Engineer: The target is a 2Fe-2S ferredoxin-type domain-containing protein from Cellvibrionaceae, and the chain shown may be one domain of it. Its sequence is: MPIDLCSVEIIDTQEKIELPINTNLTALEEMGIDAIPFSCRAGCCGSCAIEITQGIENLDPPNPEEKDFLACLGYQSDEYRLACQCNLFGSISLKKAV
The starting binder is an antibody Fv, a heavy chain variable domain (H:) and a light chain variable domain (L:): VH: QVQLQQSGADLVRPGASVKLSCTASGFPLTFYAMHWVKQRPEQGLEWIGRIFPLAGDTKYAPKFQDKATLTADTSSNTAYLQLSSLTSEDTAVYYCGRGDVFDSWGQGTTLTVSS VL: DIVMTQSQKLMSTSVGDRVSITCKASQIVNNALAWYQQKPGQSPKPLIYLASRRNTGVPDRFTGSGSGTDFTLTINNVQSDDLADYFCLQSYEDPYTFGAGTKLELK

Modelled complex:
Amino acid sequence: MPIDLCSVEIIDTQEKIELPINTNLTALEEMGIDAIPFSCRAGCCGSCAIEITQGIENLDPPNPEEKDFLACLGYQSDEYRLACQCNLFGSISLKKAV
Amino acid sequence: QVQLQQSGADLVRPGASVKLSCTASGFPLTFYAMHWVKQRPEQGLEWIGRIFPLAGDTKYAPKFQDKATLTADTSSNTAYLQLSSLTSEDTAVYYCGRGDVFDSWGQGTTLTVSS
Amino acid sequence: DIVMTQSQKLMSTSVGDRVSITCKASQIVNNALAWYQQKPGQSPKPLIYLASRRNTGVPDRFTGSGSGTDFTLTINNVQSDDLADYFCLQSYEDPYTFGAGTKLELK
């Protein structure tokens, strides 16, 4: 079976990484990419907060718990996600949330 | 070829514990959340929980929180479901699934709990 | 918990027909909805994810539509191989929950 590959562009470092479809973005750490820090991986620490600059429709939608947590961190706009809660279904561009 | 191979059928007595396995081939287990599901004819499909094997983080459905323990061994590319204090209500087919959209399913493990 | 309701438990059809199977969520799940096919004695086979995207190898005659709470799996030009149970899954909010299924059989 062919593997569908999606491109993840990290604007901060200009890195482009290919990941299989349906992959959680924590796979970036397994690939040795350190642009996004992952601490808890359960969506409760905020270290993996990112801004999706292109392709947000290619991620599964945030659930209410993720939305509430991001709002508590001050990230209220829809383009902000917790990378550890994102599954990839097409190409995206992102940067670390500031 | 992506494949999830589950352990064979098991017959156990009430009160015992059992550990079911799900071995992945064709992909590294660390790239995906791995899910477990219980299927019974009258109750349908019930989500047990998921594990992220890279860090070992787990999440459980409330009704399974005191029943199930999810673990993974990344060196053997295998996820595990342990069920404790077995009763007849635990008689079911158990599936593992890859990723949040379950794009691959194991073949299922039939567990029978009987005196 | 989000309840996923498939109002039709059993549907009878003929080869060549068009069939629509519905799934309704008790709360908004956006597009975090998938469809599966299961035949007796087999594991589920993935059909649709994110409400409308086909899994690899799934024929074009299977289409998914809807968003929010109301979802439909449409099978065009039903083949004998399509006779199975069909169920939905919401993956929007923990715990993940499944529909009870719709059995498709020949008249």
């Amino acid at each position: 079976m062919p593997i569908d590959l999606c491109s993840v562009e990290i604007i901060d470092t200009q890195e482009k990484i290919e990941l299989p479809i349906n992959t959680n973005l924590t796979a970036l750490e397994e690939m040795g990419i350190d642009a996004i820090p992952f601490s808890c991986r359960a969506g409760c620490c905020g270290s993996c907060a990112i801004e999706i600059t292109q392709g947000i429709e290619n991620l599964d939608p945030p659930n209410p718990e993720e939305k509430d947590f991001l709002a508590c961190l001050g990230y209220q706009s829809d383009e902000y996600r917790l990378a550890c809660q994102c599954n990839l279904f097409g190409s995206i561009s992102l940067k670390k949330a500031v | 070829q992506v494949q999830l191979q589950q352990s064979g059928a098991d017959l156990v007595r009430p009160g015992a514990s059992v550990k079911l396995s799900c071995t992945a081939s064709g992909f590294p287990l660390t790239f995906y959340a791995m899910h477990w599901v219980k299927q019974r004819p009258e109750q349908g499909l019930e989500w047990i929980g998921r594990i992220f094997p890279l860090a070992g983080d787990t999440k459980y459905a409330p009704k399974f929180q005191d029943k199930a323990t999810l673990t993974a061994d990344t060196s053997s590319n295998t996820a595990y479901l342990q069920l404790s204090s077995l009763t007849s209500e635990d008689t079911a087919v158990y599936y593992c699934g890859r990723g949040d959209v379950f794009d691959s399913w194991g073949q299922g493990t039939t567990l029978t709990v009987s005196s | 918990d989000i309840v996923m309701t498939q109002s039709q438990k059993l549907m009878s059809t003929s080869v060549g027909d068009r069939v629509s199977i519905t799934c309704k969520a008790s709360q908004i799940v956006n597009n975090a909805l998938a469809w599966y096919q299961q035949k007796p004695g087999q594991s589920p086979k993935p059909l649709i994810y994110l409400a409308s995207r086909r899994n690899t190898g799934v024929p074009d005659r299977f289409t998914g539509s809807g968003s929010g709470t109301d979802f439909t799996l449409t099978i065009n030009n039903v083949q004998s191989d399509d006779l199975a149970d069909y169920f939905c899954l919401q993956s929007y909010e923990d715990p993940y929950t499944f529909g009870a299924g719709t059995k498709l059989e020949l008249k």
Which part of the target does it cover?

Analyst: Ferredoxin-type domains of this class carry an iron-sulfur cluster and pass electrons. The heavy chain covers target residues Pro20 to Asn24, the helix with Ala27, Glu30 and Met31, and Arg41. The light chain covers Glu57 to Pro64. Target residues Asn87 and Phe89 lie where the two chains meet. Antibody numbering here simply runs along each chain. Nothing was measured at the bench: structures and outcomes alike are a structure prediction model's output.

Engineer: Start in CDR-H3. Does binding get better or worse with H:Asp103Gln?

Analyst: Worse, most likely, and by a large margin, so the starting design remains the best design so far. H:Asp103 hydrogen-bonds to target Asn22 and packs against it. With Gln, the model finds no placement it trusts, so no new contacts can be read. Gln is longer and uncharged, which may be why it cannot stand in for Asp here.

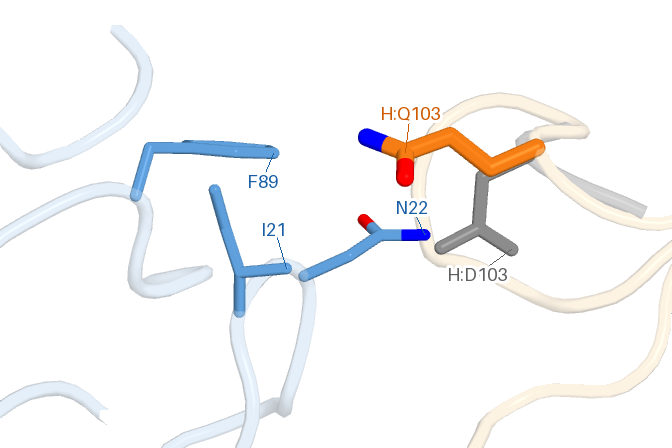
H:Asp103Gln laid onto the earlier design's pose, near target Ile21, Asn22 and Phe89; old side chain gray, new one orange, target residues blue. Dashes in these pictures mark polar contacts in a single prediction; the text goes by what most predictions agree on, which may be fewer bonds.

Engineer: On the light chain, L:Tyr92Asp in CDR-L3 trades an aromatic ring for a small acid. Is the effect on affinity positive, negative or null?

Analyst: Negative, by prediction, and strongly so; the mutation is not kept. L:Tyr92 rests on target Pro61, Asn63 and Pro64. The Asp variant has no reliable predicted pose. A likely reason is that a small charged group cannot replace a ring's packing against prolines.

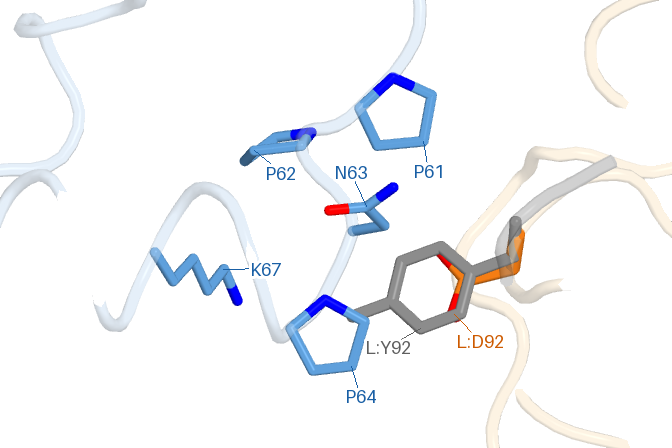
L:Tyr92Asp with target Pro61, Pro62, Asn63, Pro64 and Lys67.

Engineer: Back in CDR-H3, is the H:Gly99His candidate an improvement over the best design so far?

Analyst: No, it is predicted to be a large step backward, and Gly stays. H:Gly99 makes only a slight contact with target Asn22. Once His is there, the modelled complex is too uncertain to interpret. Gly has no side chain, so the added bulk may simply lack room.

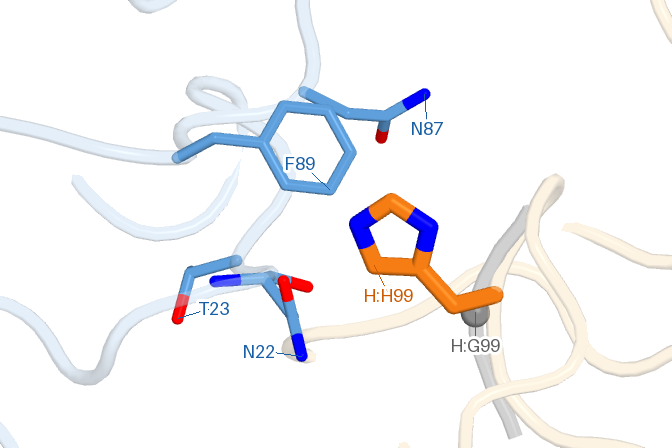
H:Gly99His with target Asn22, Thr23, Asn87 and Phe89.

Engineer: Next door, H:Arg98Asp reverses a charge. Does it improve, impair or maintain binding?

Analyst: It likely maintains binding, at about the same predicted level, so the best design so far is unchanged. Residue 98 touches target Asn22 through a backbone hydrogen bond, and Asp keeps it. That may be why the side chain's charge matters little. Elsewhere, H:Asp103 loses its hydrogen bond to Asn22 and H:Phe31 its packing on Met31, while H:Phe27 gains contact with target Ile3 and Pro20.

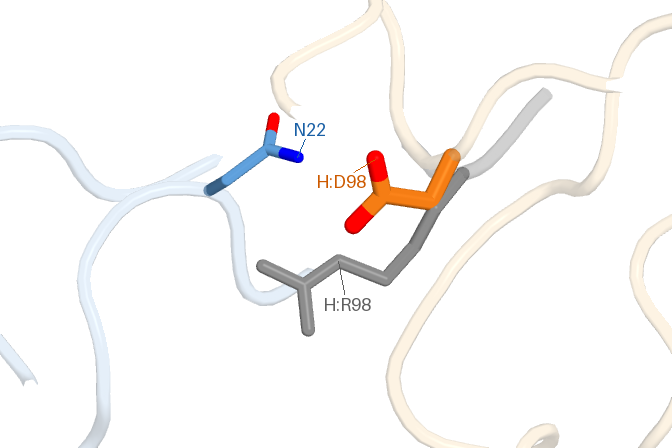
H:Arg98Asp with target Asn22.

Engineer: In CDR-H1, H:Tyr32Phe removes only a hydroxyl. Would the binder attach to the target better than before?

Analyst: No, about as before, according to the prediction, and the mutation is not carried forward. H:Tyr32 packs on target Asn22 and Thr23; Phe keeps both and adds Pro20. The hydroxyl makes no listed contact, which fits its loss being harmless.

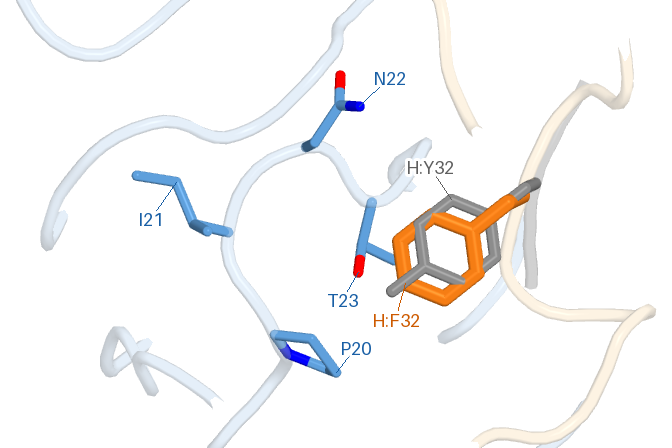
H:Tyr32Phe with target Pro20, Ile21, Asn22 and Thr23.

Engineer: H:Asp57Glu, in CDR-H2, keeps the charge but lengthens the side chain. Does binding survive intact?

Analyst: Yes, intact in the prediction, though with no gain, so Asp stays. H:Asp57 packs on target Arg41. Glu makes lighter contact there and with the neighbouring Cys40 and Ala42. Both acids suit a site beside a positive Arg, which may explain the even result. L:Tyr92 also loses its contact with Pro61, at no visible cost.

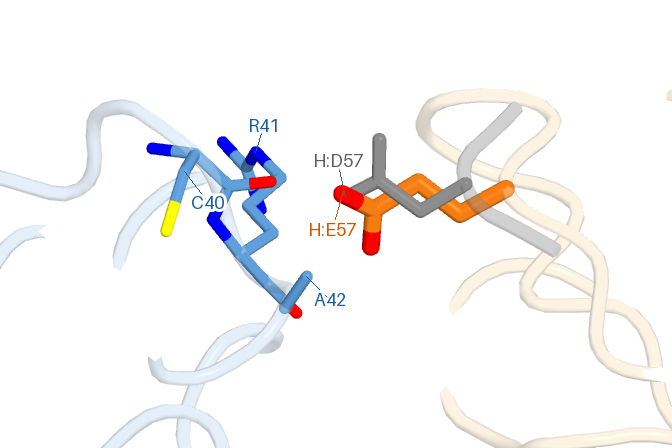
H:Asp57Glu with target Cys40, Arg41 and Ala42.

Engineer: Position 32 of the heavy chain again, now H:Tyr32Arg. Better or worse?

Analyst: Worse, most likely, and far worse; the best design so far still has Tyr. The ring's packing on target Asn22 and Thr23 is the contact at stake, and the model cannot settle on how the Arg variant would bind. A long, positively charged side chain probably suits this uncharged patch poorly.

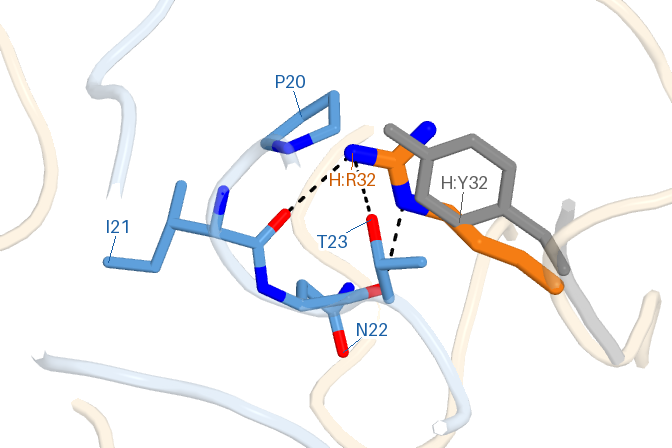
H:Tyr32Arg with target Pro20, Ile21, Asn22 and Thr23.

Engineer: H:Phe102Met changes a CDR-H3 residue with no steady target contact. Is its effect positive, negative or null?

Analyst: Positive, by prediction, and the candidate becomes the best design so far. H:Met102 gains no more than a glancing contact with target Asn22. That is too little to explain the improvement, so the cause stays open.

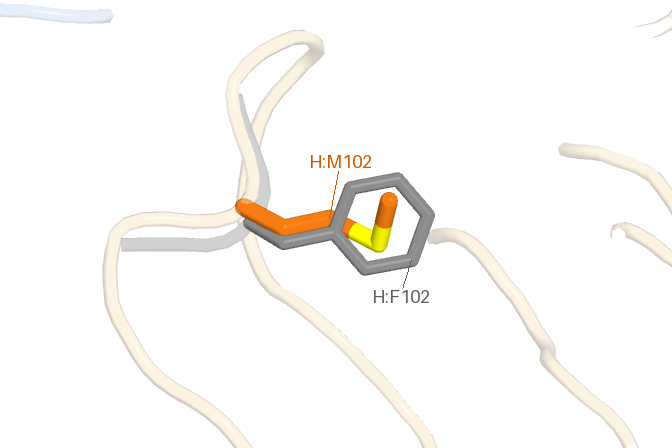
H:Phe102Met, with no target residue close enough to be drawn.

Engineer: With Met102 in place, is H:Asp100Ser, also in CDR-H3, an improvement?

Analyst: Yes, a predicted improvement, and it too is carried forward. H:Asp100 hydrogen-bonds to target Asn87 but sits close to Asp60, another negative charge. Ser keeps the Asn87 bond and adds a backbone hydrogen bond to Asn22. Relief from the like charges is a plausible reason. H:Val101 also gains packing on Asn22, and L:Tyr92 a hydrogen bond to the backbone of Pro62.

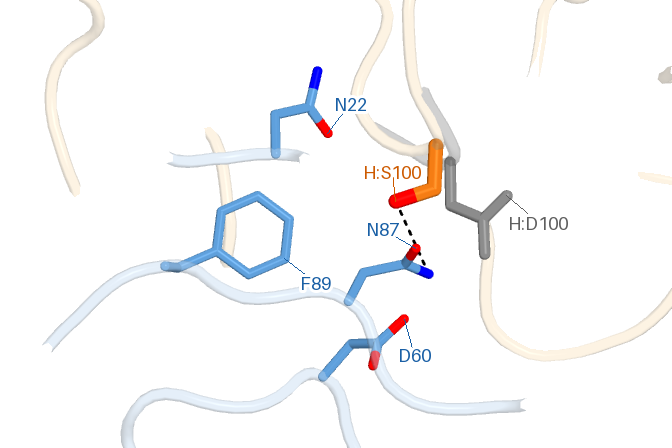
H:Asp100Ser with target Asn22, Asp60, Asn87 and Phe89.

Engineer: Now a pair, H:Phe31Tyr/L:Tyr92Phe, which adds a hydroxyl in CDR-H1 and removes one in CDR-L3. Does it improve, impair or maintain binding?

Analyst: It likely maintains binding, so neither mutation is kept. H:Tyr31 still packs on target Leu19, Ala27 and Glu30 but loses Pro20, Thr23 and Met31. L:Phe92 keeps its packing on Pro61 to Pro64 and, lacking a hydroxyl, loses the hydrogen bond to the backbone of Pro62. The pair nets out even; the separate effects are unknown.

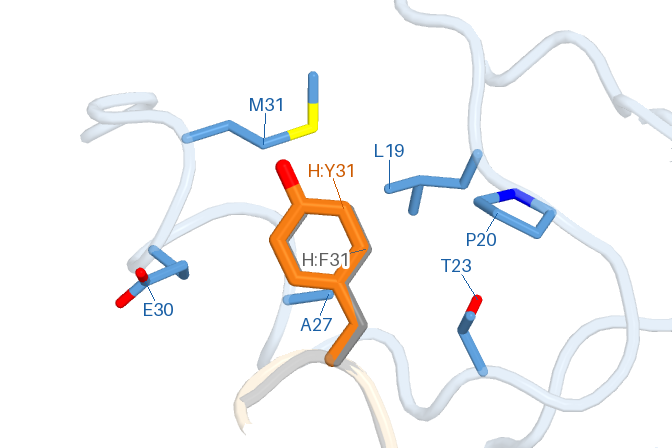
H:Phe31Tyr with target Leu19, Pro20, Thr23, Ala27, Glu30 and Met31.

Engineer: Another pair: H:Ser100Asp/L:Leu50Phe, restoring the acid in CDR-H3 and enlarging a CDR-L2 side chain. Does the binder attach better than before?

Analyst: No, it is predicted to attach far less well, and the best design so far keeps Ser100 and Leu50. H:Asp100 is again close to target Asp60 and loses the backbone bond to Asn22. L:Phe50 keeps Asp60 and Phe89 and adds Leu59, yet L:Asn30 and L:Tyr92 both lose Pro61. The returning like charge probably contributes, but the pair cannot show how much is due to Phe50.

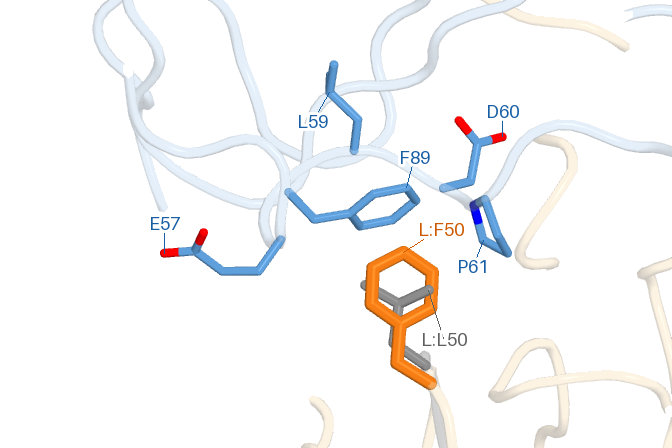
L:Leu50Phe with target Glu57, Leu59, Asp60, Pro61 and Phe89.

Engineer: A third pair, H:Phe31Leu/H:Leu54Phe, moves a ring from CDR-H1 to CDR-H2. Does binding survive it?

Analyst: Yes, and it is predicted to improve, so both mutations join the best design so far. H:Leu31 keeps target Pro20, Ala27, Glu30 and Met31 while dropping Leu19 and Thr23. H:Phe54 packs on Glu29 as well as Glu30, and H:Tyr32 gains Pro20. The larger residue 54 reaches more of the helix, which may help, but the credit cannot be divided.

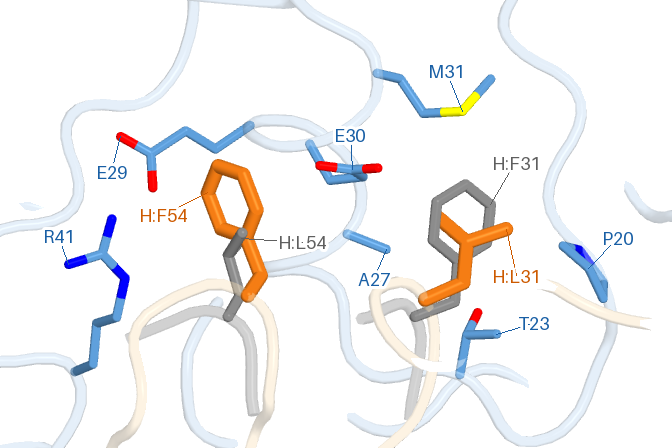
H:Phe31Leu/H:Leu54Phe with target Pro20, Thr23, Ala27, Glu29, Glu30, Met31 and Arg41.

Engineer: L:Arg53Gln, in CDR-L2, removes a positive charge. Better or worse?

Analyst: Worse, most likely, by a wide margin, and Arg stays. L:Arg53 hydrogen-bonds to the backbone of target Glu57 and Phe89 and to Asn58. For Gln, the prediction offers no dependable pose. Gln is shorter and neutral, so it probably cannot hold all three partners.

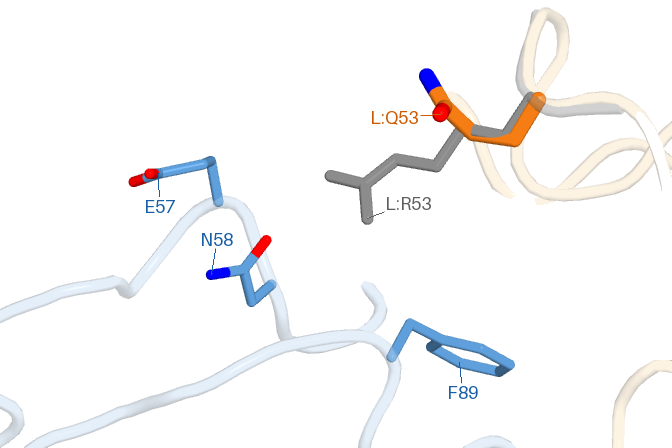
L:Arg53Gln laid onto the earlier design's pose, with target Glu57, Asn58 and Phe89.

Engineer: H:Tyr32Gly strips the side chain from position 32 altogether. Positive, negative or null?

Analyst: Null, by prediction, so Tyr is retained. Packing on target Pro20, Asn22 and Thr23 disappears, leaving a faint contact with Asn24. Elsewhere, H:Asp57 forms a salt bridge with Arg41 and H:Arg98 a hydrogen bond to the backbone of Ile21. These gains may offset the loss.

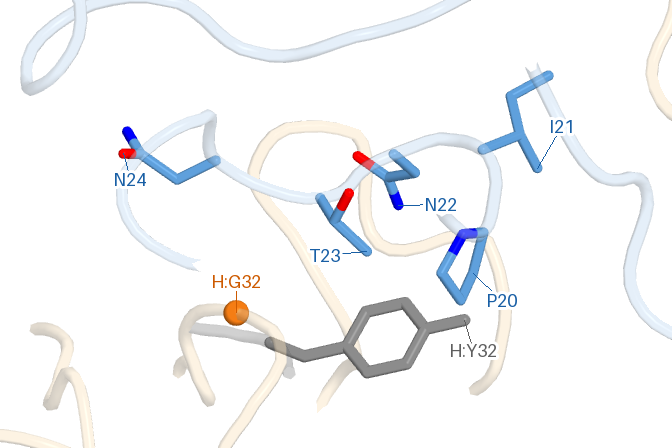
H:Tyr32Gly with target Pro20, Ile21, Asn22, Thr23 and Asn24.

Engineer: And H:Val101Tyr, in CDR-H3: is it an improvement over the best design so far?

Analyst: No, a predicted step backward, plain but not among the largest, and Val stays. H:Val101 makes a backbone hydrogen bond to target Asn22 and packs on Asn22 and Phe89. Tyr keeps only Phe89, though L:Tyr49 picks up Ile21. The bulkier side chain probably costs the Asn22 contacts.

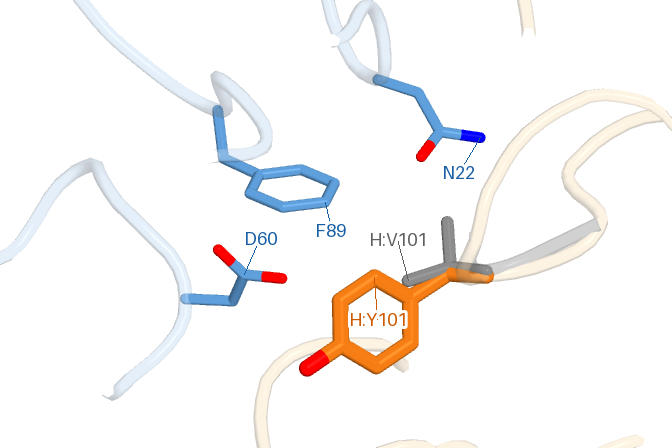
H:Val101Tyr with target Asn22, Asp60 and Phe89.

Engineer: Which design stands at the end?

Analyst: The one carrying H:Phe31Leu, H:Leu54Phe, H:Asp100Ser and H:Phe102Met, with the light chain unchanged. It is predicted to bind far better than the starting design. Its sequence is: VH: QVQLQQSGADLVRPGASVKLSCTASGFPLTLYAMHWVKQRPEQGLEWIGRIFPFAGDTKYAPKFQDKATLTADTSSNTAYLQLSSLTSEDTAVYYCGRGSVMDSWGQGTTLTVSS VL: DIVMTQSQKLMSTSVGDRVSITCKASQIVNNALAWYQQKPGQSPKPLIYLASRRNTGVPDRFTGSGSGTDFTLTINNVQSDDLADYFCLQSYEDPYTFGAGTKLELK

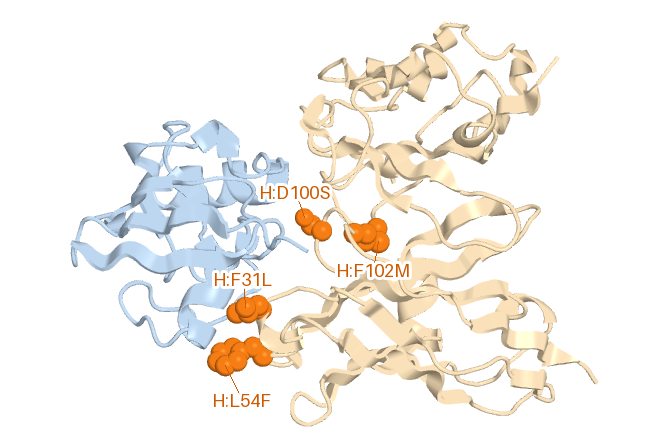
The whole final complex, target pale blue and binder pale orange, with the side chains that differ from the start as orange spheres.

Engineer: So what does this target want from a binder?

Analyst: Around target Asn22, the predictions favor a compact CDR-H3: Gly at H:99, a small uncharged Ser at H:100, Val at H:101 and Asp at H:103. Avoid His at 99, Tyr at 101 and Gln at 103. An acid at 100 looks unwise beside target Asp60, though its return was tested only alongside L:Leu50Phe. Met at 102 is favored without a clear reason, and the side chain at 98 seems free to vary.

Against the helix, Leu at H:31 with Phe at H:54 is favored as a pair. Position H:32 accepts Tyr, Phe or even Gly, but not Arg. Beside target Arg41, either acid serves at H:57.

On the light chain, L:Arg53 should stay, holding Glu57, Asn58 and Phe89. Position L:92 needs packing against the prolines at 61 to 64: Tyr does this, Phe appears tolerated in a paired test, and Asp is strongly disfavored. Whether any of these designs truly binds remains unknown.